Fitting an antibody to a GerMN domain-containing protein

How can a binder cover a surface where acids, bases and oily side chains lie side by side, many of them on loops? Every polar group it buries gives up water and needs a new partner. That is the problem at this site on a GerMN domain-containing protein from Allisonella, and the binder is an antibody Fv. All structures and outcomes here come from computation, not experiment.

Target sequence: MMDSTLIYYLPSDDGQHLRRYEMKTAARDNTPVEALREMIRADKRLDSPLLPDGLSVNYVVVEHGTAFADFSSELSQLDTSPSVQELFIHMTTQTLTEFADIHSVVIQINGQPKMNRSPGLPK

Starting antibody: VH: EVQLVESGGGLVQPGGSLKLSCAASGFTFSEYPMNWVRQAPGKGLEWVARILTKEFKYDTYYADSVKDRFTISRDDSKNTAYLQMNNLKTEDTAVYYCARRDIDSPANTYYWGQGTLVTVSS VL: QTVVTQEPSLTVSPGGTVTLTCGSSTGAVTTLNYVNWVQQKPGQAPRGLIGSNNKRVSGTPARFSGSLLGGKAALTLSGVQPEDEAEYYCLLRAIGSIVFGGGTKLTVL

Numbering runs sequentially along each chain. Each candidate is made from the working design, the best so far, and compared with it.

The first candidate changes light-chain Thr31 to Gln and Leu32 to Met, in CDR-L1. The threonine hydrogen-bonds to target Gln77, and the leucine rests against target Pro52, Leu78 and Val84. What binding outcome should we expect?

Result: Predicted binding is comparable, so the starting antibody stays. Gln31 finds no steady partner, Met32 trades target Val84 for Gln77, and other contacts come and go. The gains and losses may cancel.

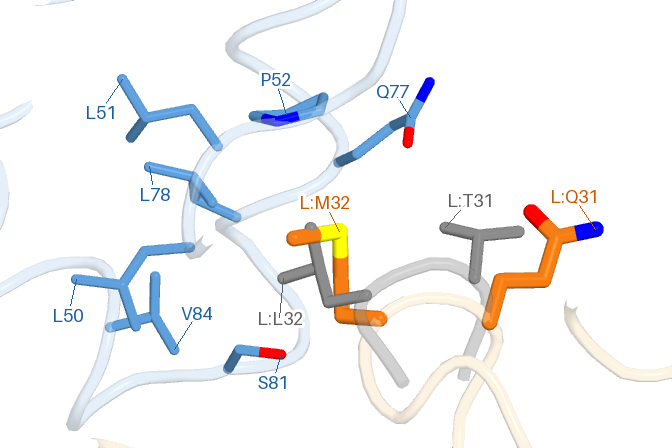
Light-chain Thr31 to Gln and Leu32 to Met, with old side chains gray, new ones orange, and target residues including Pro52, Gln77 and Leu78 blue. Dashes in these pictures mark polar contacts in a single prediction; some don't hold up in repeat predictions, and the text doesn't count them.

Heavy-chain Pro33 in CDR-H1 lies against target Asp47, while light-chain Thr30 in CDR-L1 grazes target Thr80. Which way does affinity move with Pro33 to Ala and Thr30 to Val?

Result: Computed affinity stays about level, and neither replacement is kept. Ala33 still meets Asp47 and Val30 remains peripheral, which may explain the tolerance, although light-chain Thr31 loses its bond to target Gln77.

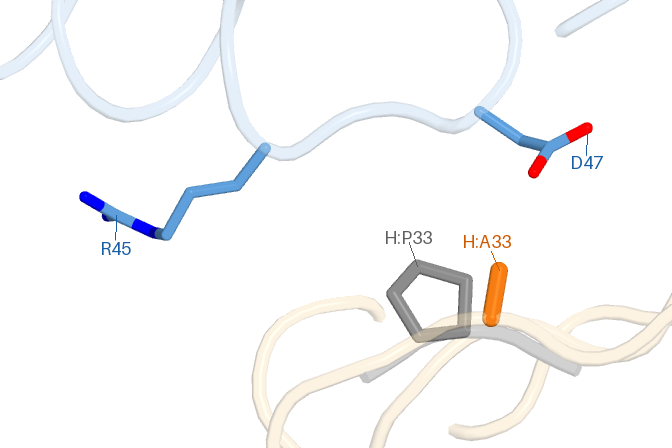
Heavy-chain Pro33 to Ala, with target Arg45 and Asp47.

Heavy-chain Leu52 in CDR-H2 only brushes target Leu46. Is Leu52 to Tyr good or bad for binding?

Result: Good, by prediction, and Tyr52 enters the working design. It lies against target Asp13, Leu46 and Asp47, and hydrogen-bonds to Asp13 and the Asp47 backbone. Heavy-chain Tyr61 also gains a bond to the Asp13 backbone. The new ring probably fills spare room while bringing a hydroxyl to polar loop atoms.

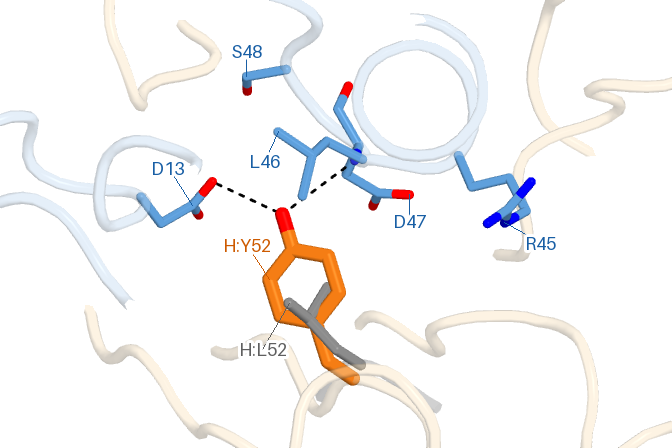
Heavy-chain Leu52 to Tyr, with target Asp13, Leu46 and Asp47.

Heavy-chain Asp102 in CDR-H3 has no lasting contact with the target. Would Asp102 to Asn make binding weaker or stronger?

Result: Probably neither; the two are predicted to be roughly equal, and Asp102 stays. The asparagine finds no partner either, so this negative charge seems to matter little.

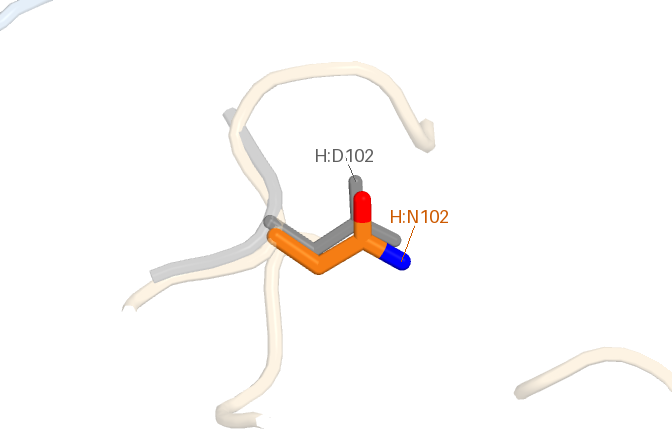
Heavy-chain Asp102 to Asn, with no target residue near enough to draw.

Heavy-chain Asp59 in CDR-H2 forms a salt bridge with target Arg19. Is a candidate with Asp59 to Lys going to bind worse?

Result: Yes, far worse in the prediction, and it is discarded. No reliable arrangement of the complex emerges, so there are no new contacts to read. The likely cause is that an attractive pair becomes two neighbouring positive charges.

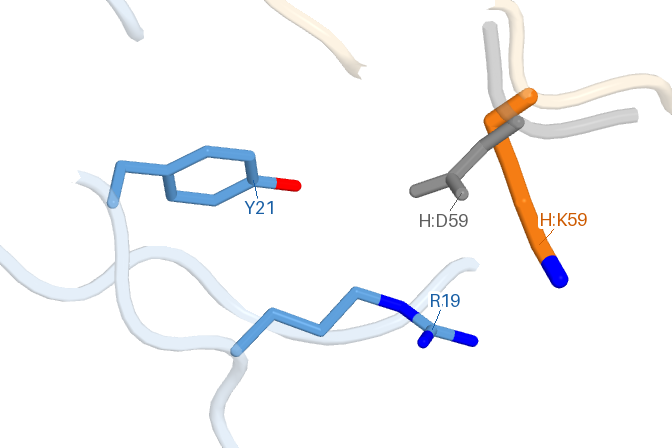
Heavy-chain Asp59 to Lys, with target Arg19 and Tyr21.

Heavy-chain Arg101 in CDR-H3 hydrogen-bonds to the backbone of target Leu46 and Asp47 and leans on Asp47 and Pro49. Suppose Arg101 to Ile is introduced: what happens to binding?

Result: It is expected to weaken greatly, so Arg101 stays. The antibody can no longer be placed with confidence. Isoleucine is shorter and its side chain cannot donate hydrogen bonds, so it presumably lets go of this loop.

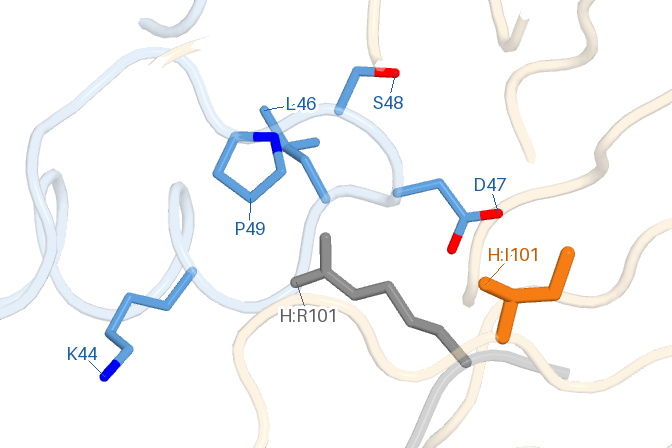
Heavy-chain Arg101 to Ile, overlaid on the earlier design's pose, with target Leu46, Asp47 and Pro49.

Light-chain Tyr34 in CDR-L1 hydrogen-bonds to the backbone of target Leu51 and Asp53, and the backbone of light-chain Ser97 in CDR-L3 bonds to target Ser48. What should we expect from Tyr34 to Lys together with Ser97 to Gly?

Result: Predicted binding improves, and both replacements are carried forward. Lys34 keeps the Leu51 bond, Gly97 only skims target Asp13 and Ser48, and light-chain Leu32 gains contact with target Gln77. A positive charge near Asp53 may help, as may a more flexible CDR-L3, but neither replacement can be credited alone.

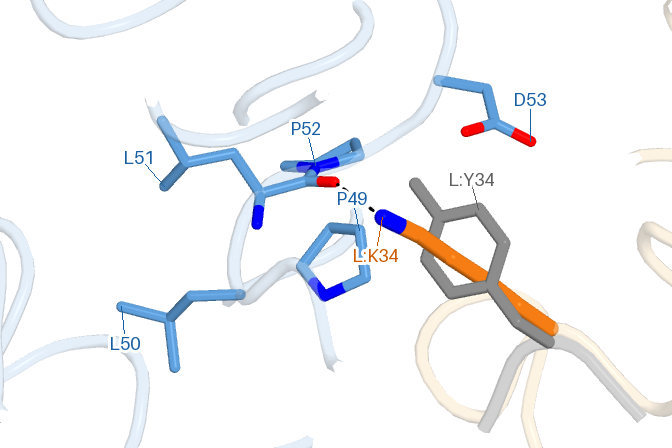
Light-chain Tyr34 to Lys, with target Leu51, Pro52 and Asp53.

Light-chain Gly96 in CDR-L3 shares a backbone-to-backbone hydrogen bond with target Asp13. In which direction does Gly96 to Thr move affinity?

Result: Essentially nowhere, as computed, and Gly96 stays. Threonine gives up that bond and settles against target Asp14, perhaps an even exchange.

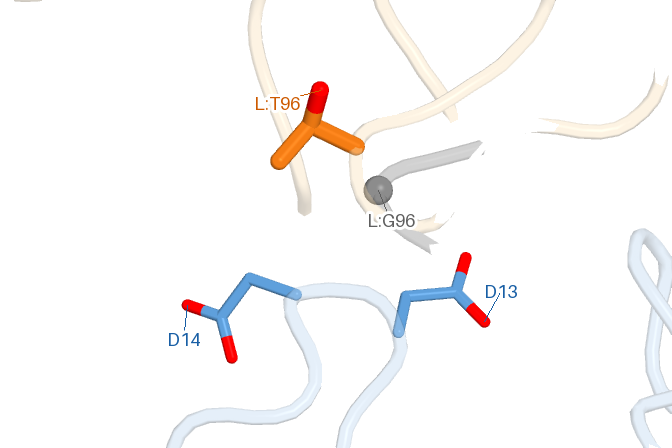
Light-chain Gly96 to Thr, with target Asp13 and Asp14.

Heavy-chain Phe56 in CDR-H2 sits among target Tyr21, Ala42, Arg45 and Leu46. Good or bad for binding: Phe56 to Glu?

Result: Bad, by a large predicted margin, so Phe56 is retained. Glutamate touches only Tyr21, and the losses nearby include the salt bridge from heavy-chain Glu55 to target Arg45. Despite its arginine, this patch appears to want a broad nonpolar surface, which a carboxylate cannot supply.

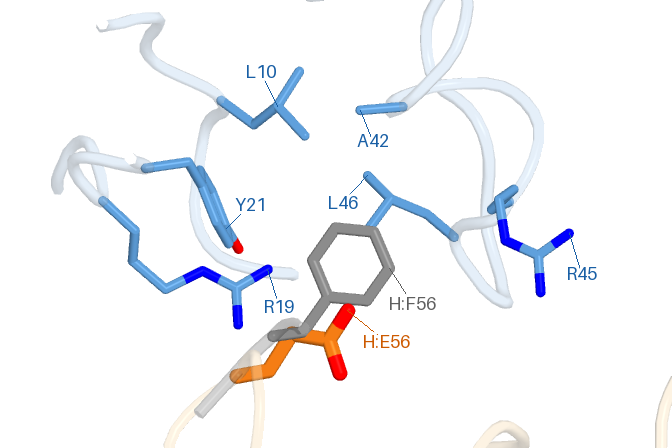
Heavy-chain Phe56 to Glu, with target Tyr21, Ala42, Arg45 and Leu46.

Heavy-chain Tyr52 touches target Leu46 and bonds to target Asp13 and the Asp47 backbone. With the light chain now altered, would Tyr52 to Leu bind more weakly or more strongly?

Result: More weakly, the prediction says, and tyrosine stays. Leucine again makes only glancing contact with Leu46. New bonds from heavy-chain Asp59 and Tyr61 to target Tyr21 and Arg19, respectively, apparently fail to compensate.

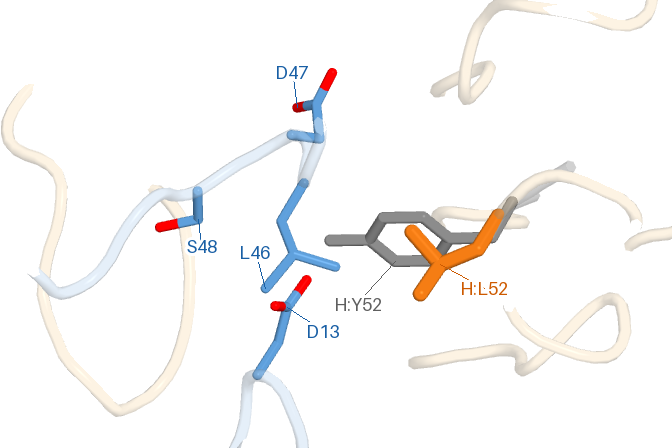
Heavy-chain Tyr52 to Leu, with target Asp13, Leu46 and Asp47.

In the working design, heavy-chain Arg101 now bonds to the backbone of target Lys44 and Leu46 while resting on Asp47 and Pro49. Is Arg101 to Glu going to make binding worse?

Result: Yes, modelled binding is far worse, and the candidate is dropped. It yields no trustworthy pose. A carboxylate cannot donate bonds to backbone carbonyls and may repel target Asp47. Since neutral isoleucine also fares badly, the loss of arginine's interactions is the likelier common cause.

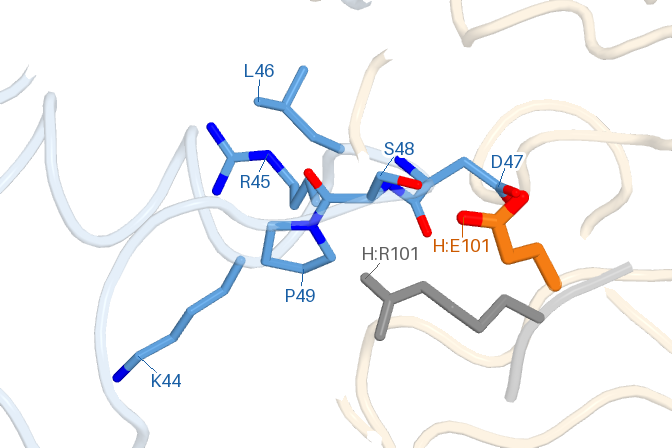
Heavy-chain Arg101 to Glu, overlaid on the earlier design's pose, with target Lys44, Leu46 and Asp47.

Light-chain Gly96 still has its backbone bond to target Asp13. Suppose we change Gly96 to Arg: what becomes of binding?

Result: Little change is predicted, and glycine remains. The arginine merely grazes Asp13 and forms no salt bridge. Placing a base near acids does not ensure that they pair.

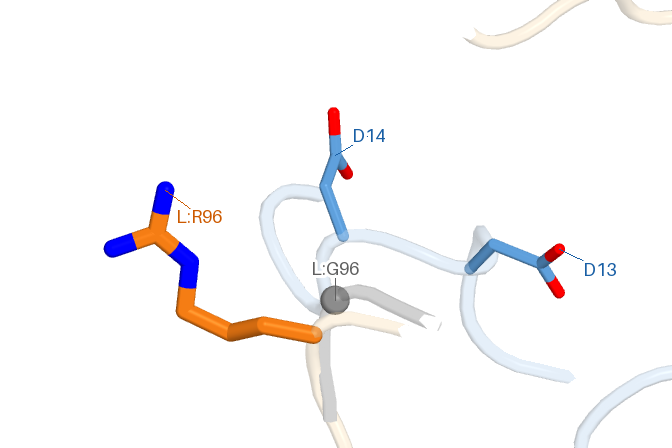
Light-chain Gly96 to Arg, with target Asp13 and Asp14.

Heavy-chain Tyr52 offers both close contact and hydrogen bonds to target Asp13 and Asp47, and also touches Leu46. What outcome should we expect from Tyr52 to Phe?

Result: Predicted binding is impaired, so Tyr52 stays. Phenylalanine still meets Asp13 and Leu46 but loses the hydrogen bonds and the Asp47 contact. The two residues differ only by a hydroxyl, which suggests that this group supplies part of tyrosine's advantage.

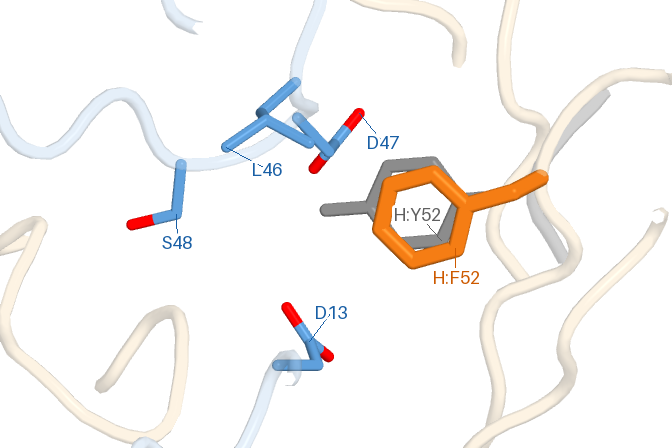
Heavy-chain Tyr52 to Phe, with target Asp13, Leu46 and Asp47.

Heavy-chain Ile103 in CDR-H3 lies just within reach of target Lys44 and Arg45. Which way does affinity move with Ile103 to Arg?

Result: Upward, as computed, and Arg103 joins the working design. It lies against target Arg45. Meanwhile light-chain Arg93 gains contact with target Ser48 and Leu50, and light-chain Ile95 leaves target Ser83, Val84 and Leu87. Arginines can stack despite their like charges, which may help here, but these mixed shifts do not clearly explain the gain.

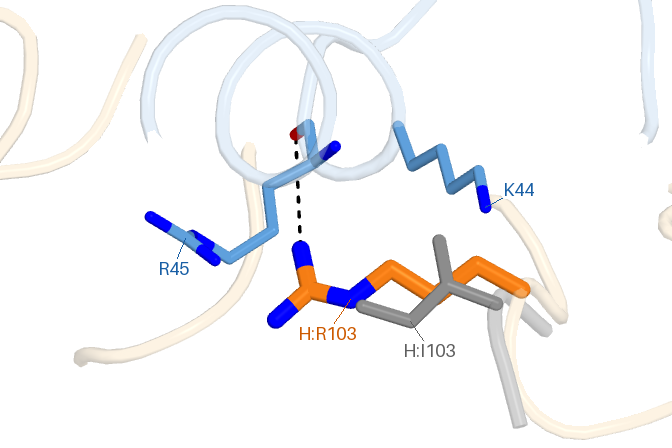
Heavy-chain Ile103 to Arg, with target Lys44 and Arg45.

Heavy-chain Tyr52 links target Asp13 and Asp47, and light-chain Thr31 hydrogen-bonds to target Gln77. Is Tyr52 to Arg, together with Thr31 to Asn, good or bad for binding?

Result: Bad, according to the prediction, and neither is adopted. Arg52 forms a salt bridge with target Asp13 and bonds to target Tyr21 and the Pro11 backbone, but no longer contacts Asp47. Asn31 scarcely reaches Gln77. Either loss could outweigh the new bonds, and this candidate cannot separate them.

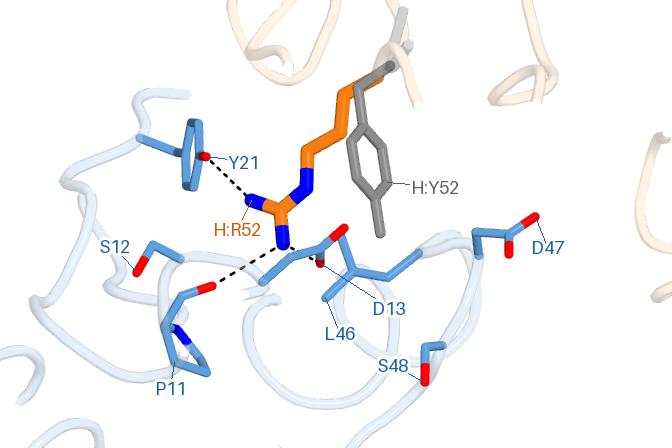
Heavy-chain Tyr52 to Arg, with target Pro11, Asp13, Tyr21 and Asp47.

The best design overall carries heavy-chain Leu52 to Tyr and Ile103 to Arg, with light-chain Tyr34 to Lys and Ser97 to Gly. It is predicted to bind far better than the starting antibody, and its interface is modelled with confidence.

Final antibody: VH: EVQLVESGGGLVQPGGSLKLSCAASGFTFSEYPMNWVRQAPGKGLEWVARIYTKEFKYDTYYADSVKDRFTISRDDSKNTAYLQMNNLKTEDTAVYYCARRDRDSPANTYYWGQGTLVTVSS VL: QTVVTQEPSLTVSPGGTVTLTCGSSTGAVTTLNKVNWVQQKPGQAPRGLIGSNNKRVSGTPARFSGSLLGGKAALTLSGVQPEDEAEYYCLLRAIGGIVFGGGTKLTVL

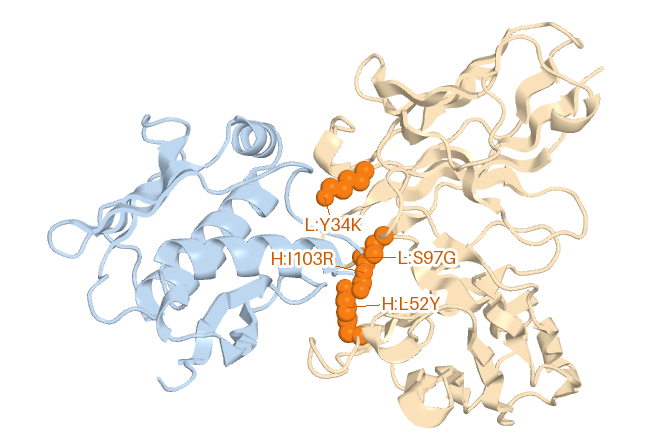
The whole final complex, with the target pale blue, the antibody pale orange, and side chains that differ from the start as orange spheres.

What, then, does this target want? The predictions favor a binder that surrounds target Asp47, as heavy-chain Pro33, Asn35, Arg50, Tyr52, Arg101 and Tyr110 do. On the heavy chain, they favor arginine at 101 to bond to the loop backbone, tyrosine at 52 to link target Asp13 and Asp47, a nonpolar ring at 56, and an acid at 59 facing target Arg19. Arginine is also preferred to isoleucine at heavy-chain 103. On the light chain they favor Lys34 and Gly97 as a pair, with the lysine forming a salt bridge to target Asp53 in the final model.

Heavy-chain 33 and 102 and light-chain 30, 32 and 96 tolerate the replacements tried, without predicted benefit. The predictions argue against reversing the charge at heavy-chain 59 or 101, putting isoleucine at 101 or an acid at 56, and giving up the hydroxyl-bearing ring at 52.